User: A phenylalanine on a helix of this Ruminococcus acyl carrier protein lies where both chains of an antibody Fv meet it. How does the starting design sit there?

Target: MFEIMKKVLEEEYGITDIAPDMNIRRDLGLSSFDLMNLICIVEERFGIELDEEQYRHLTTVGEMCDMVGALAEKQGI

Starting Fv: VH: EVQLVQSGAEVKKPGSSVKVSCKASGYSSTRRILHWVRQAPGQSLEWIGYILQLKGKSDYNQKFKNRATLTVDNPTNTAYMELSSLRSEDTAFYYCVNMKFGAGYWGQGTLVTVSS VL: DIQLTQSPSTLSASVGDRVTITCRASESDEEDEDDPLTWFQQKPGKAPKLLMYANTNLASGVPSRFSGSGSGTEFTLTISSLQPDDFATYYCQQVIGTLASFGQGTKVEVK

Computed backbone of the complex, before any changes:
Amino acid sequence: MFEIMKKVLEEEYGITDIAPDMNIRRDLGLSSFDLMNLICIVEERFGIELDEEQYRHLTTVGEMCDMVGALAEKQGI
Amino acid sequence: EVQLVQSGAEVKKPGSSVKVSCKASGYSSTRRILHWVRQAPGQSLEWIGYILQLKGKSDYNQKFKNRATLTVDNPTNTAYMELSSLRSEDTAFYYCVNMKFGAGYWGQGTLVTVSS
Amino acid sequence: DIQLTQSPSTLSASVGDRVTITCRASESDEEDEDDPLTWFQQKPGKAPKLLMYANTNLASGVPSRFSGSGSGTEFTLTISSLQPDDFATYYCQQVIGTLASFGQGTKVEVK
């Protein structure tokens, strides 16, 4: 999941040199609206539906990857 | 290149409703979050709400929650903002906005005038 | 709840001047999880356009004479040598949760 997320961030936002402990807002500079757009891209790519309450509280890239990975497996991807 | 083309200016009476359209052209911007922002003449920008265009899910600034409705018609790549119970203070330019990290696309604006 | 106050509201300047615009947030989340600050430029009769994002990054096509700085509750936009194309109104914007807030604007006009 992390390697896929790195590709999405590079391709869609031009962000490189990403580590799992990086803060989405402080380190990557993504707004809450940028995060919502990113989640939409992920949902479309994996054919999953993410709960807004789950991703609204995400702080780091690693947390996002863990949540997406767990949901993709749970929903039978 | 993404372009957002909005419907033309409207003159409305108090108590009526207005529905502003925003059509995307170019490639695939309609799969993203779309914002609606207004600006009364000589005033600052005011956020109305957003819509997740693929899902049709929306949320609003609390100020507009009871009067604004955001919708999308995906077959035509057209989004709509409807504002009901219009008052003179709703006279403003209304913009649709497709924000991307590092780039932003604004519609040309739609002037809505609510006559007193 | 968050209010963004820009200063000054109007700034008179000449071509070549160094211009500084301040955006002050009424509060900051003590956890430093606030959304990054965004700057827009707007000319009369035109829609705003993105000028800066993520506090300090220039939007595509924005000249290097623009720079941004700041943290916590105070942020600045600087134009190192004002050009004729820079006479415009500038807005800051920030998001807390799902609420977007705009500053009231700073008009940069010819002295």

Model: That residue, target F33, rests against H35 and W47 of the heavy chain (HC) and V95 and A100 of the light chain (LC), numbering sequentially along each chain. Salt bridges flank this patch. All structures here are computed, and each effect reflects a model's assessment of the interface, not a measurement.

User: What does the candidate HC I33->L/HC L52->F/LC P36->T do?

Model: HC I33 touches target M36 and N37, HC L52 grazes target M36, C40 and E52, and LC P36 lies along target G29 to S31. The result is a large predicted loss. No reliable pose emerges, so contacts cannot explain it or single out an edit.

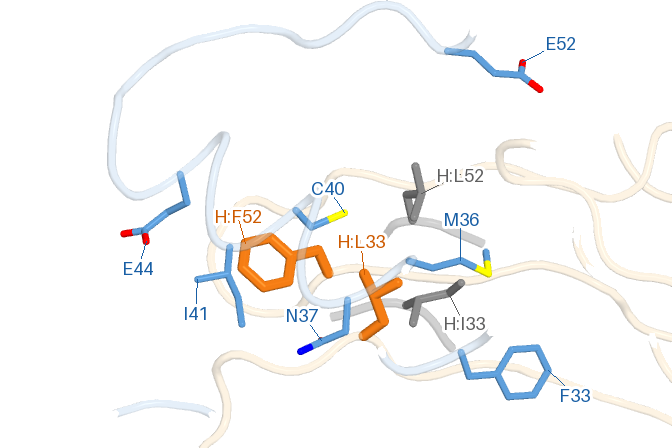
HC I33->L/HC L52->F near target M36, N37 and C40, with old side chains gray, new ones orange and target residues blue. Here and below, any dashes link polar atoms that lie close in one sampled model; the description keeps to bonds found in a majority of the models.

User: And HC R32->K/LC D32->L/LC D34->G?

Model: HC R32 brushes target N37, LC D34 brushes target R25, and LC D32 has no lasting partner. This scores level with the start. The lysine settles against target N37 and I41, while neither new LC residue engages, suggesting both aspartates are dispensable.

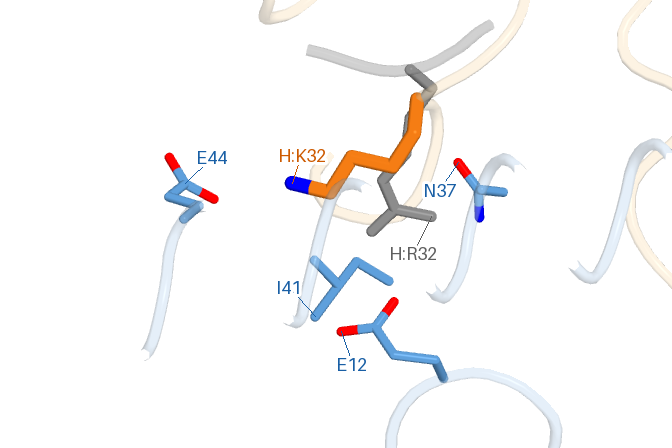
HC R32->K beside target N37 and I41.

User: What about HC K55->G/HC F101->R/LC A54->T?

Model: HC K55 pairs with target E43, HC F101 nestles among target Y13, I15, L30 and D34, and LC A54 meets target G29. These edits are expected to hurt. The pose shifts, the salt bridge goes, and the threonine meets target R26. The arginine hydrogen-bonds to the target Y13 backbone but brings charge against I15 and L30. Either that mismatch or the lost bridge could be responsible.

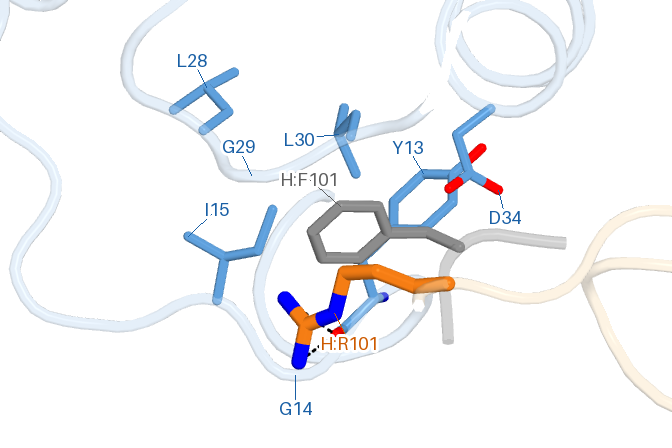
HC F101->R among target Y13, I15 and L30.

User: How does HC I33->V/HC F101->L/LC T98->E fare?

Model: HC I33 has a backbone hydrogen bond to target N37, HC F101 covers the hydrophobic patch, and LC T98 skims target F33. The prediction hardly moves. Valine keeps the packing without that bond, leucine still covers target Y13, I15 and L30, and glutamate reaches target M36, close to the like-charged E52. Small gains and losses may cancel.

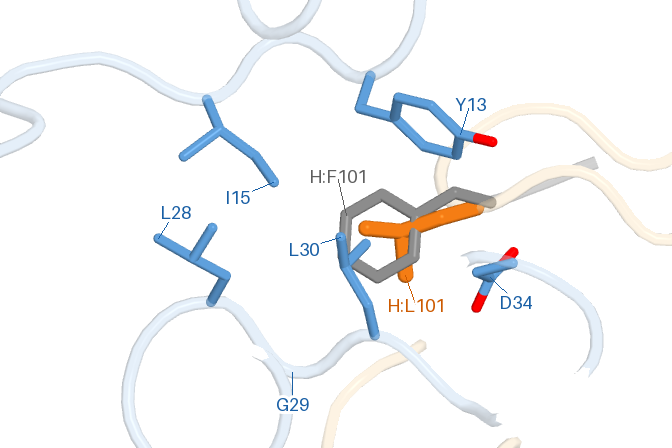
HC F101->L with target Y13, I15, L30 and D34.

User: What happens with HC H35->Y/HC Y50->L/LC P36->I?

Model: The old residues lean on target F33, M36 and the G29 to S31 loop, respectively. The candidate scores below the start. Both new HC residues touch target F33, with position 50 giving up target M36. The isoleucine turns to target R25, which loses its bridge to LC D35. Weaker coverage of target M36 is one possible cause, though no edit is isolated.

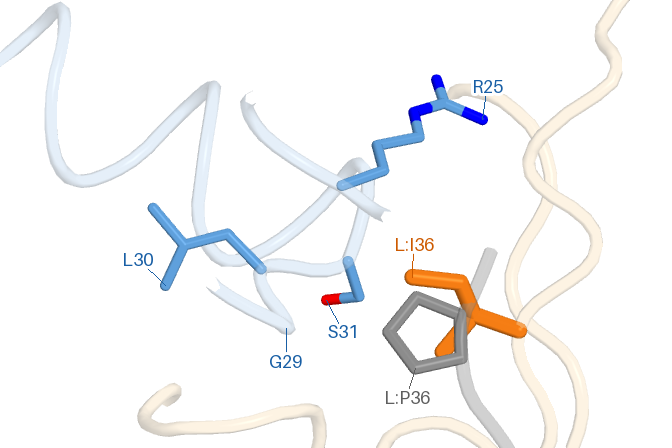
LC P36->I near target R25, G29, L30 and S31.

User: And HC K57->I/HC F101->L/LC D35->N?

Model: HC K57 bridges to target E52, and HC F101 occupies its patch. LC D35 bridges to target R25, touches S31 and hydrogen-bonds to S32. No real change is predicted. Isoleucine loses contact, leucine holds the patch, and asparagine keeps only a hydrogen bond to target R25. Both bridges seem expendable, perhaps because water competes for them.

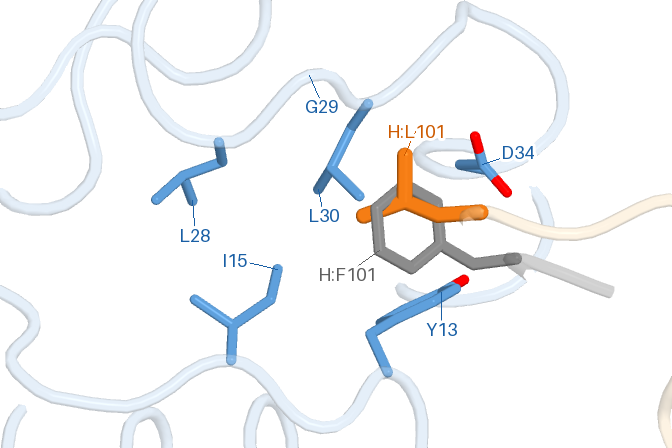
HC F101->L against target Y13, I15 and L30.

User: What does LC D35->N do alone?

Model: It replaces the aspartate linking target R25, S31 and S32, and it scores about the same as the start. Only a hydrogen bond to target R25 remains, so that polar network apparently adds little.

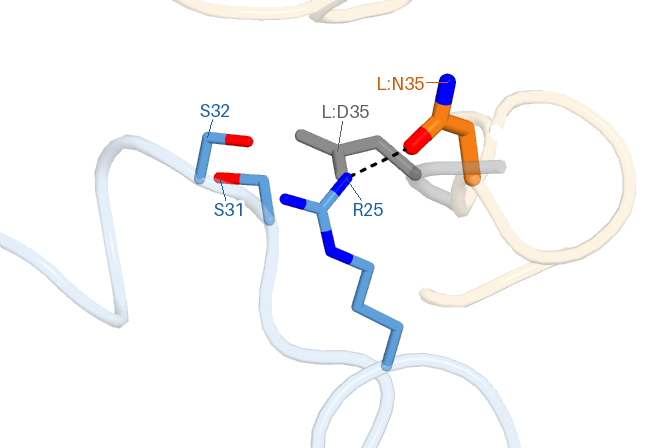
LC D35->N beside target R25, S31 and S32.

User: And HC F101->L alone?

Model: The ring contacts target Y13, I15, L30 and D34, and replacing it is predicted to be neutral. Leucine retains the first three, while HC L54 picks up target C40. A smaller hydrophobic side chain seems sufficient here.

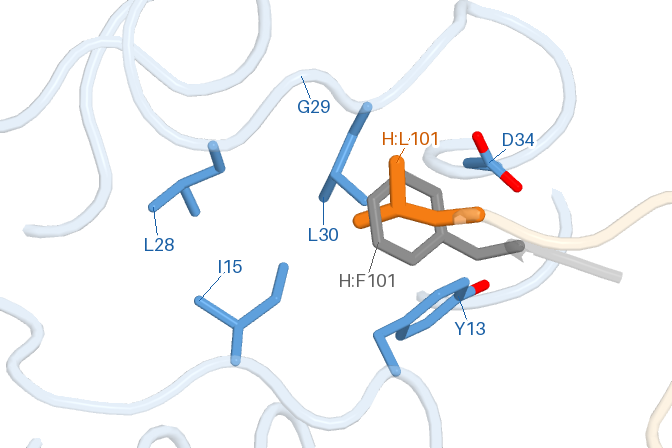
HC F101->L amid target Y13, I15, L30 and D34.

User: What about HC R32->Q/HC F101->L/LC D35->N?

Model: This combines those two edits with one at HC R32, which only grazes target N37. It again scores level. Glutamine grazes the same residue, leucine extends to target G29, and asparagine scarcely reaches target R25, further suggesting that LC position 35 contributes little.

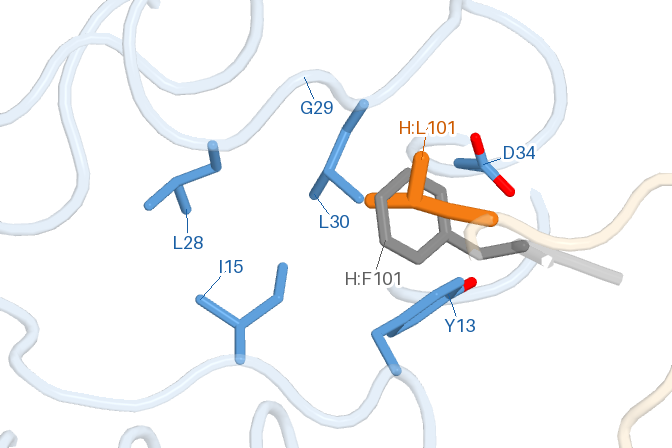
HC F101->L near target Y13, I15, G29 and L30.

User: How does LC D35->Y compare?

Model: The aspartate's partners are, as before, target R25, S31 and S32. The edit is expected neither to help nor to hurt. Tyrosine lies against target R25 and drops the serine contacts, so this position appears to accept quite different chemistry.

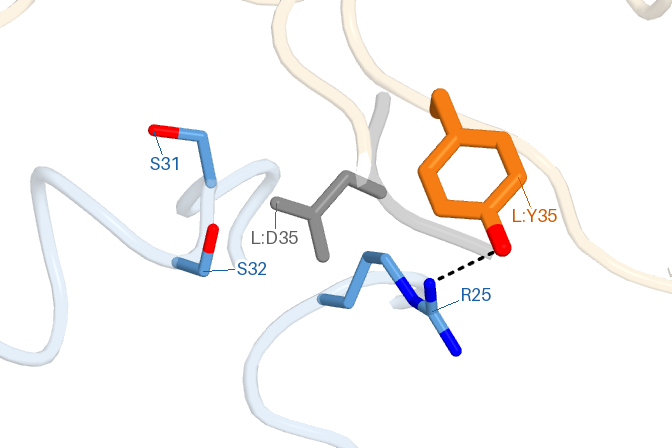
LC D35->Y with target R25, S31 and S32.

User: And LC P36->Y?

Model: Proline rests on target G29, L30 and S31. The candidate roughly ties with the start. Tyrosine keeps those contacts and hydrogen-bonds to the target G29 backbone, while LC D35 loses its bridge to target R25. There seems to be room for a ring, without a net benefit.

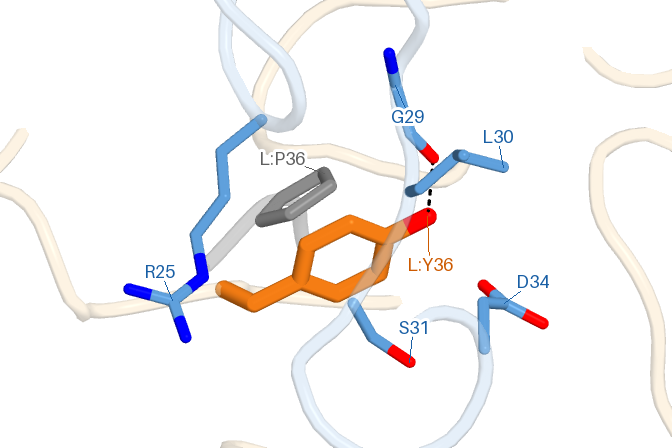
LC P36->Y along target G29, L30 and S31.

User: What comes of HC R32->Q/HC F101->L/LC P36->F?

Model: The originals respectively skim target N37, cover the patch around target I15, and follow the target G29 loop. The predicted result is essentially unchanged, leaving the start as the best design so far. Glutamine stays marginal, leucine holds the patch, and phenylalanine meets target L30 and S31. Largely preserved packing probably explains the tolerance.

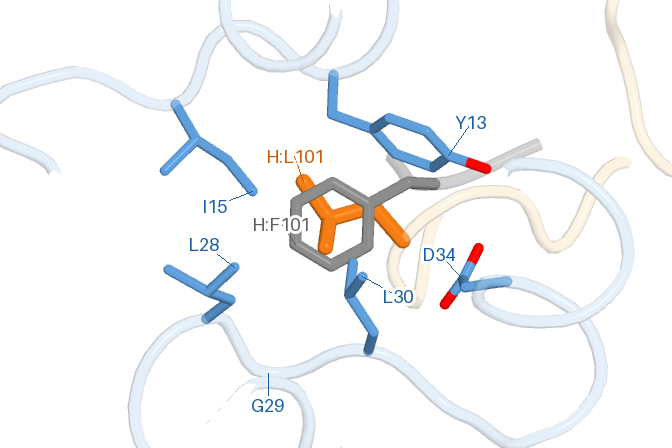
HC F101->L beside target Y13, I15 and L30.

User: What does HC Y50->G do?

Model: The tyrosine presses on target M36. Without it, the design scores far below the start, and no dependable pose remains. Glycine has no side chain, so it probably leaves a cavity over the methionine, and it may also loosen the binder's own structure.

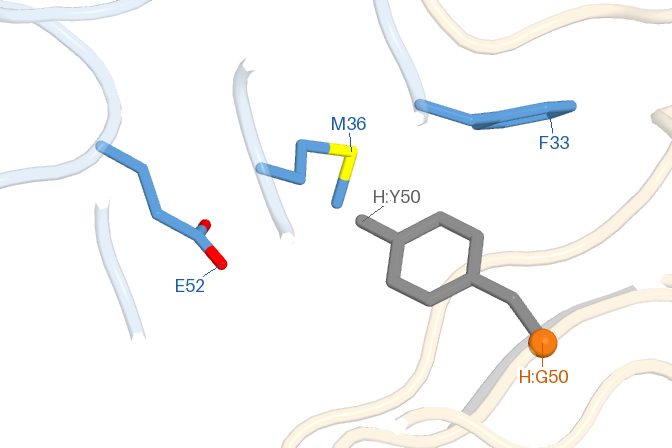
HC Y50->G laid onto the earlier design's pose, near target F33, M36 and E52.

User: What does HC G102->N do?

Model: This glycine has no stable contact with the target. The edit brings a predicted gain and is carried forward in the best design so far. Asparagine lies against target Y13 and hydrogen-bonds to its backbone. The amide likely extends the interface by satisfying a polar group beside the patch that HC F101 covers.

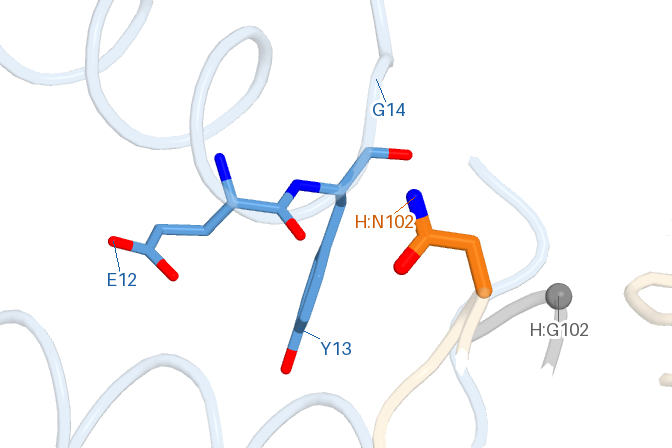
HC G102->N next to target E12, Y13 and G14.

User: On that design, what about HC I33->V/LC P36->H/LC T98->E?

Model: Here HC I33 contacts target M36 and N37, LC P36 follows target G29 to S31, and LC T98 brushes target F33 and M36. The candidate scores above the best design so far, and all three edits are kept.

Valine adds target F33 and a backbone hydrogen bond to target N37. Histidine touches only target G29, and glutamate rests on target M36 despite the nearby E52. HC K57 also gains target M36 and HC M99 bonds to target N37, although HC W47 leaves target F33. A closer fit along this helix may be the reason, but no single edit earns the credit: the valine and glutamate were also in an earlier neutral candidate.

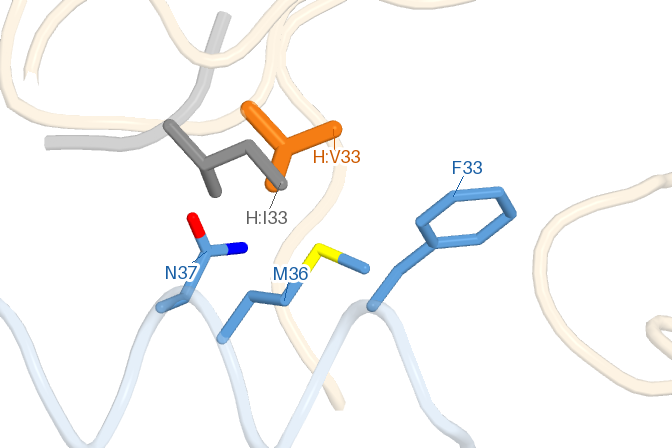
HC I33->V against target F33, M36 and N37.

User: And HC R31->G/LC D32->R/LC E33->D?

Model: HC R31 packs against target E44 and forms a salt bridge with it. LC D32 grazes target R25, and LC E33 grazes target R25 and R26. This set is expected to hurt badly and is dropped. Glycine only skims target N37 and C40, the arginine finds no steady partner, and the aspartate hardly reaches target R25. The newly gained HC K57 and HC M99 contacts vanish too. Losing the bridge is a plausible cause, though a positive charge near the target's arginines could contribute.

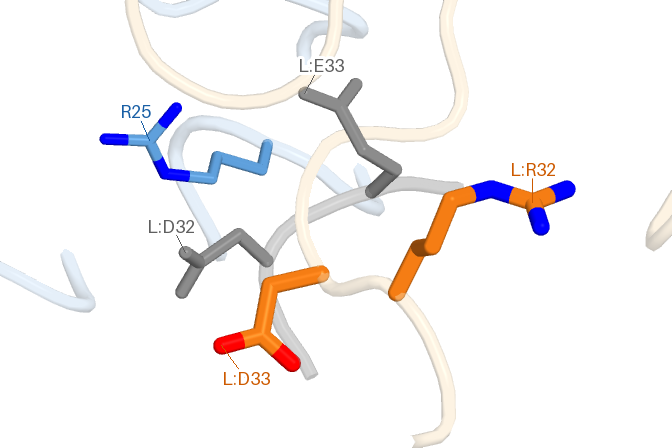
LC E33->D/LC D32->R near target R25, with the old binder laid onto the new pose.

User: Which design comes out best overall?

Model: The one carrying HC I33->V/HC G102->N/LC P36->H/LC T98->E, which scores far above the start and has a confidently predicted interface.

Final Fv: VH: EVQLVQSGAEVKKPGSSVKVSCKASGYSSTRRVLHWVRQAPGQSLEWIGYILQLKGKSDYNQKFKNRATLTVDNPTNTAYMELSSLRSEDTAFYYCVNMKFNAGYWGQGTLVTVSS VL: DIQLTQSPSTLSASVGDRVTITCRASESDEEDEDDHLTWFQQKPGKAPKLLMYANTNLASGVPSRFSGSGSGTEFTLTISSLQPDDFATYYCQQVIGELASFGQGTKVEVK

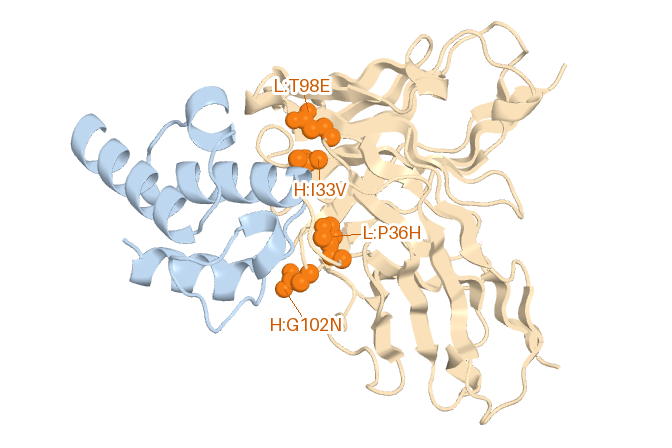
The whole final complex, with the target pale blue, the binder pale orange and side chains that differ from the start as orange spheres.

User: So what does this target want from a binder?

Model: The predictions favor close packing over target F33 and M36, with a large side chain such as tyrosine at HC 50, a branched hydrophobe at HC 33, and backbone hydrogen bonds to target N37. The patch of target Y13, I15 and L30 suits phenylalanine or leucine at HC 101, with asparagine at HC 102 reaching the target Y13 backbone. Positive residues at HC 31 and HC 55, facing target E44 and E43, look worth keeping, though neither is changed alone.

Charge pairing seems less important at HC 57 and LC 35, and LC 36 accepts several rings. The clearest thing to avoid is stripping the side chain from HC 50. On the weaker evidence of combined edits, the predictions also disfavor arginine at HC 101, glycine at HC 31 or HC 55, and leucine at HC 33 alongside phenylalanine at HC 52.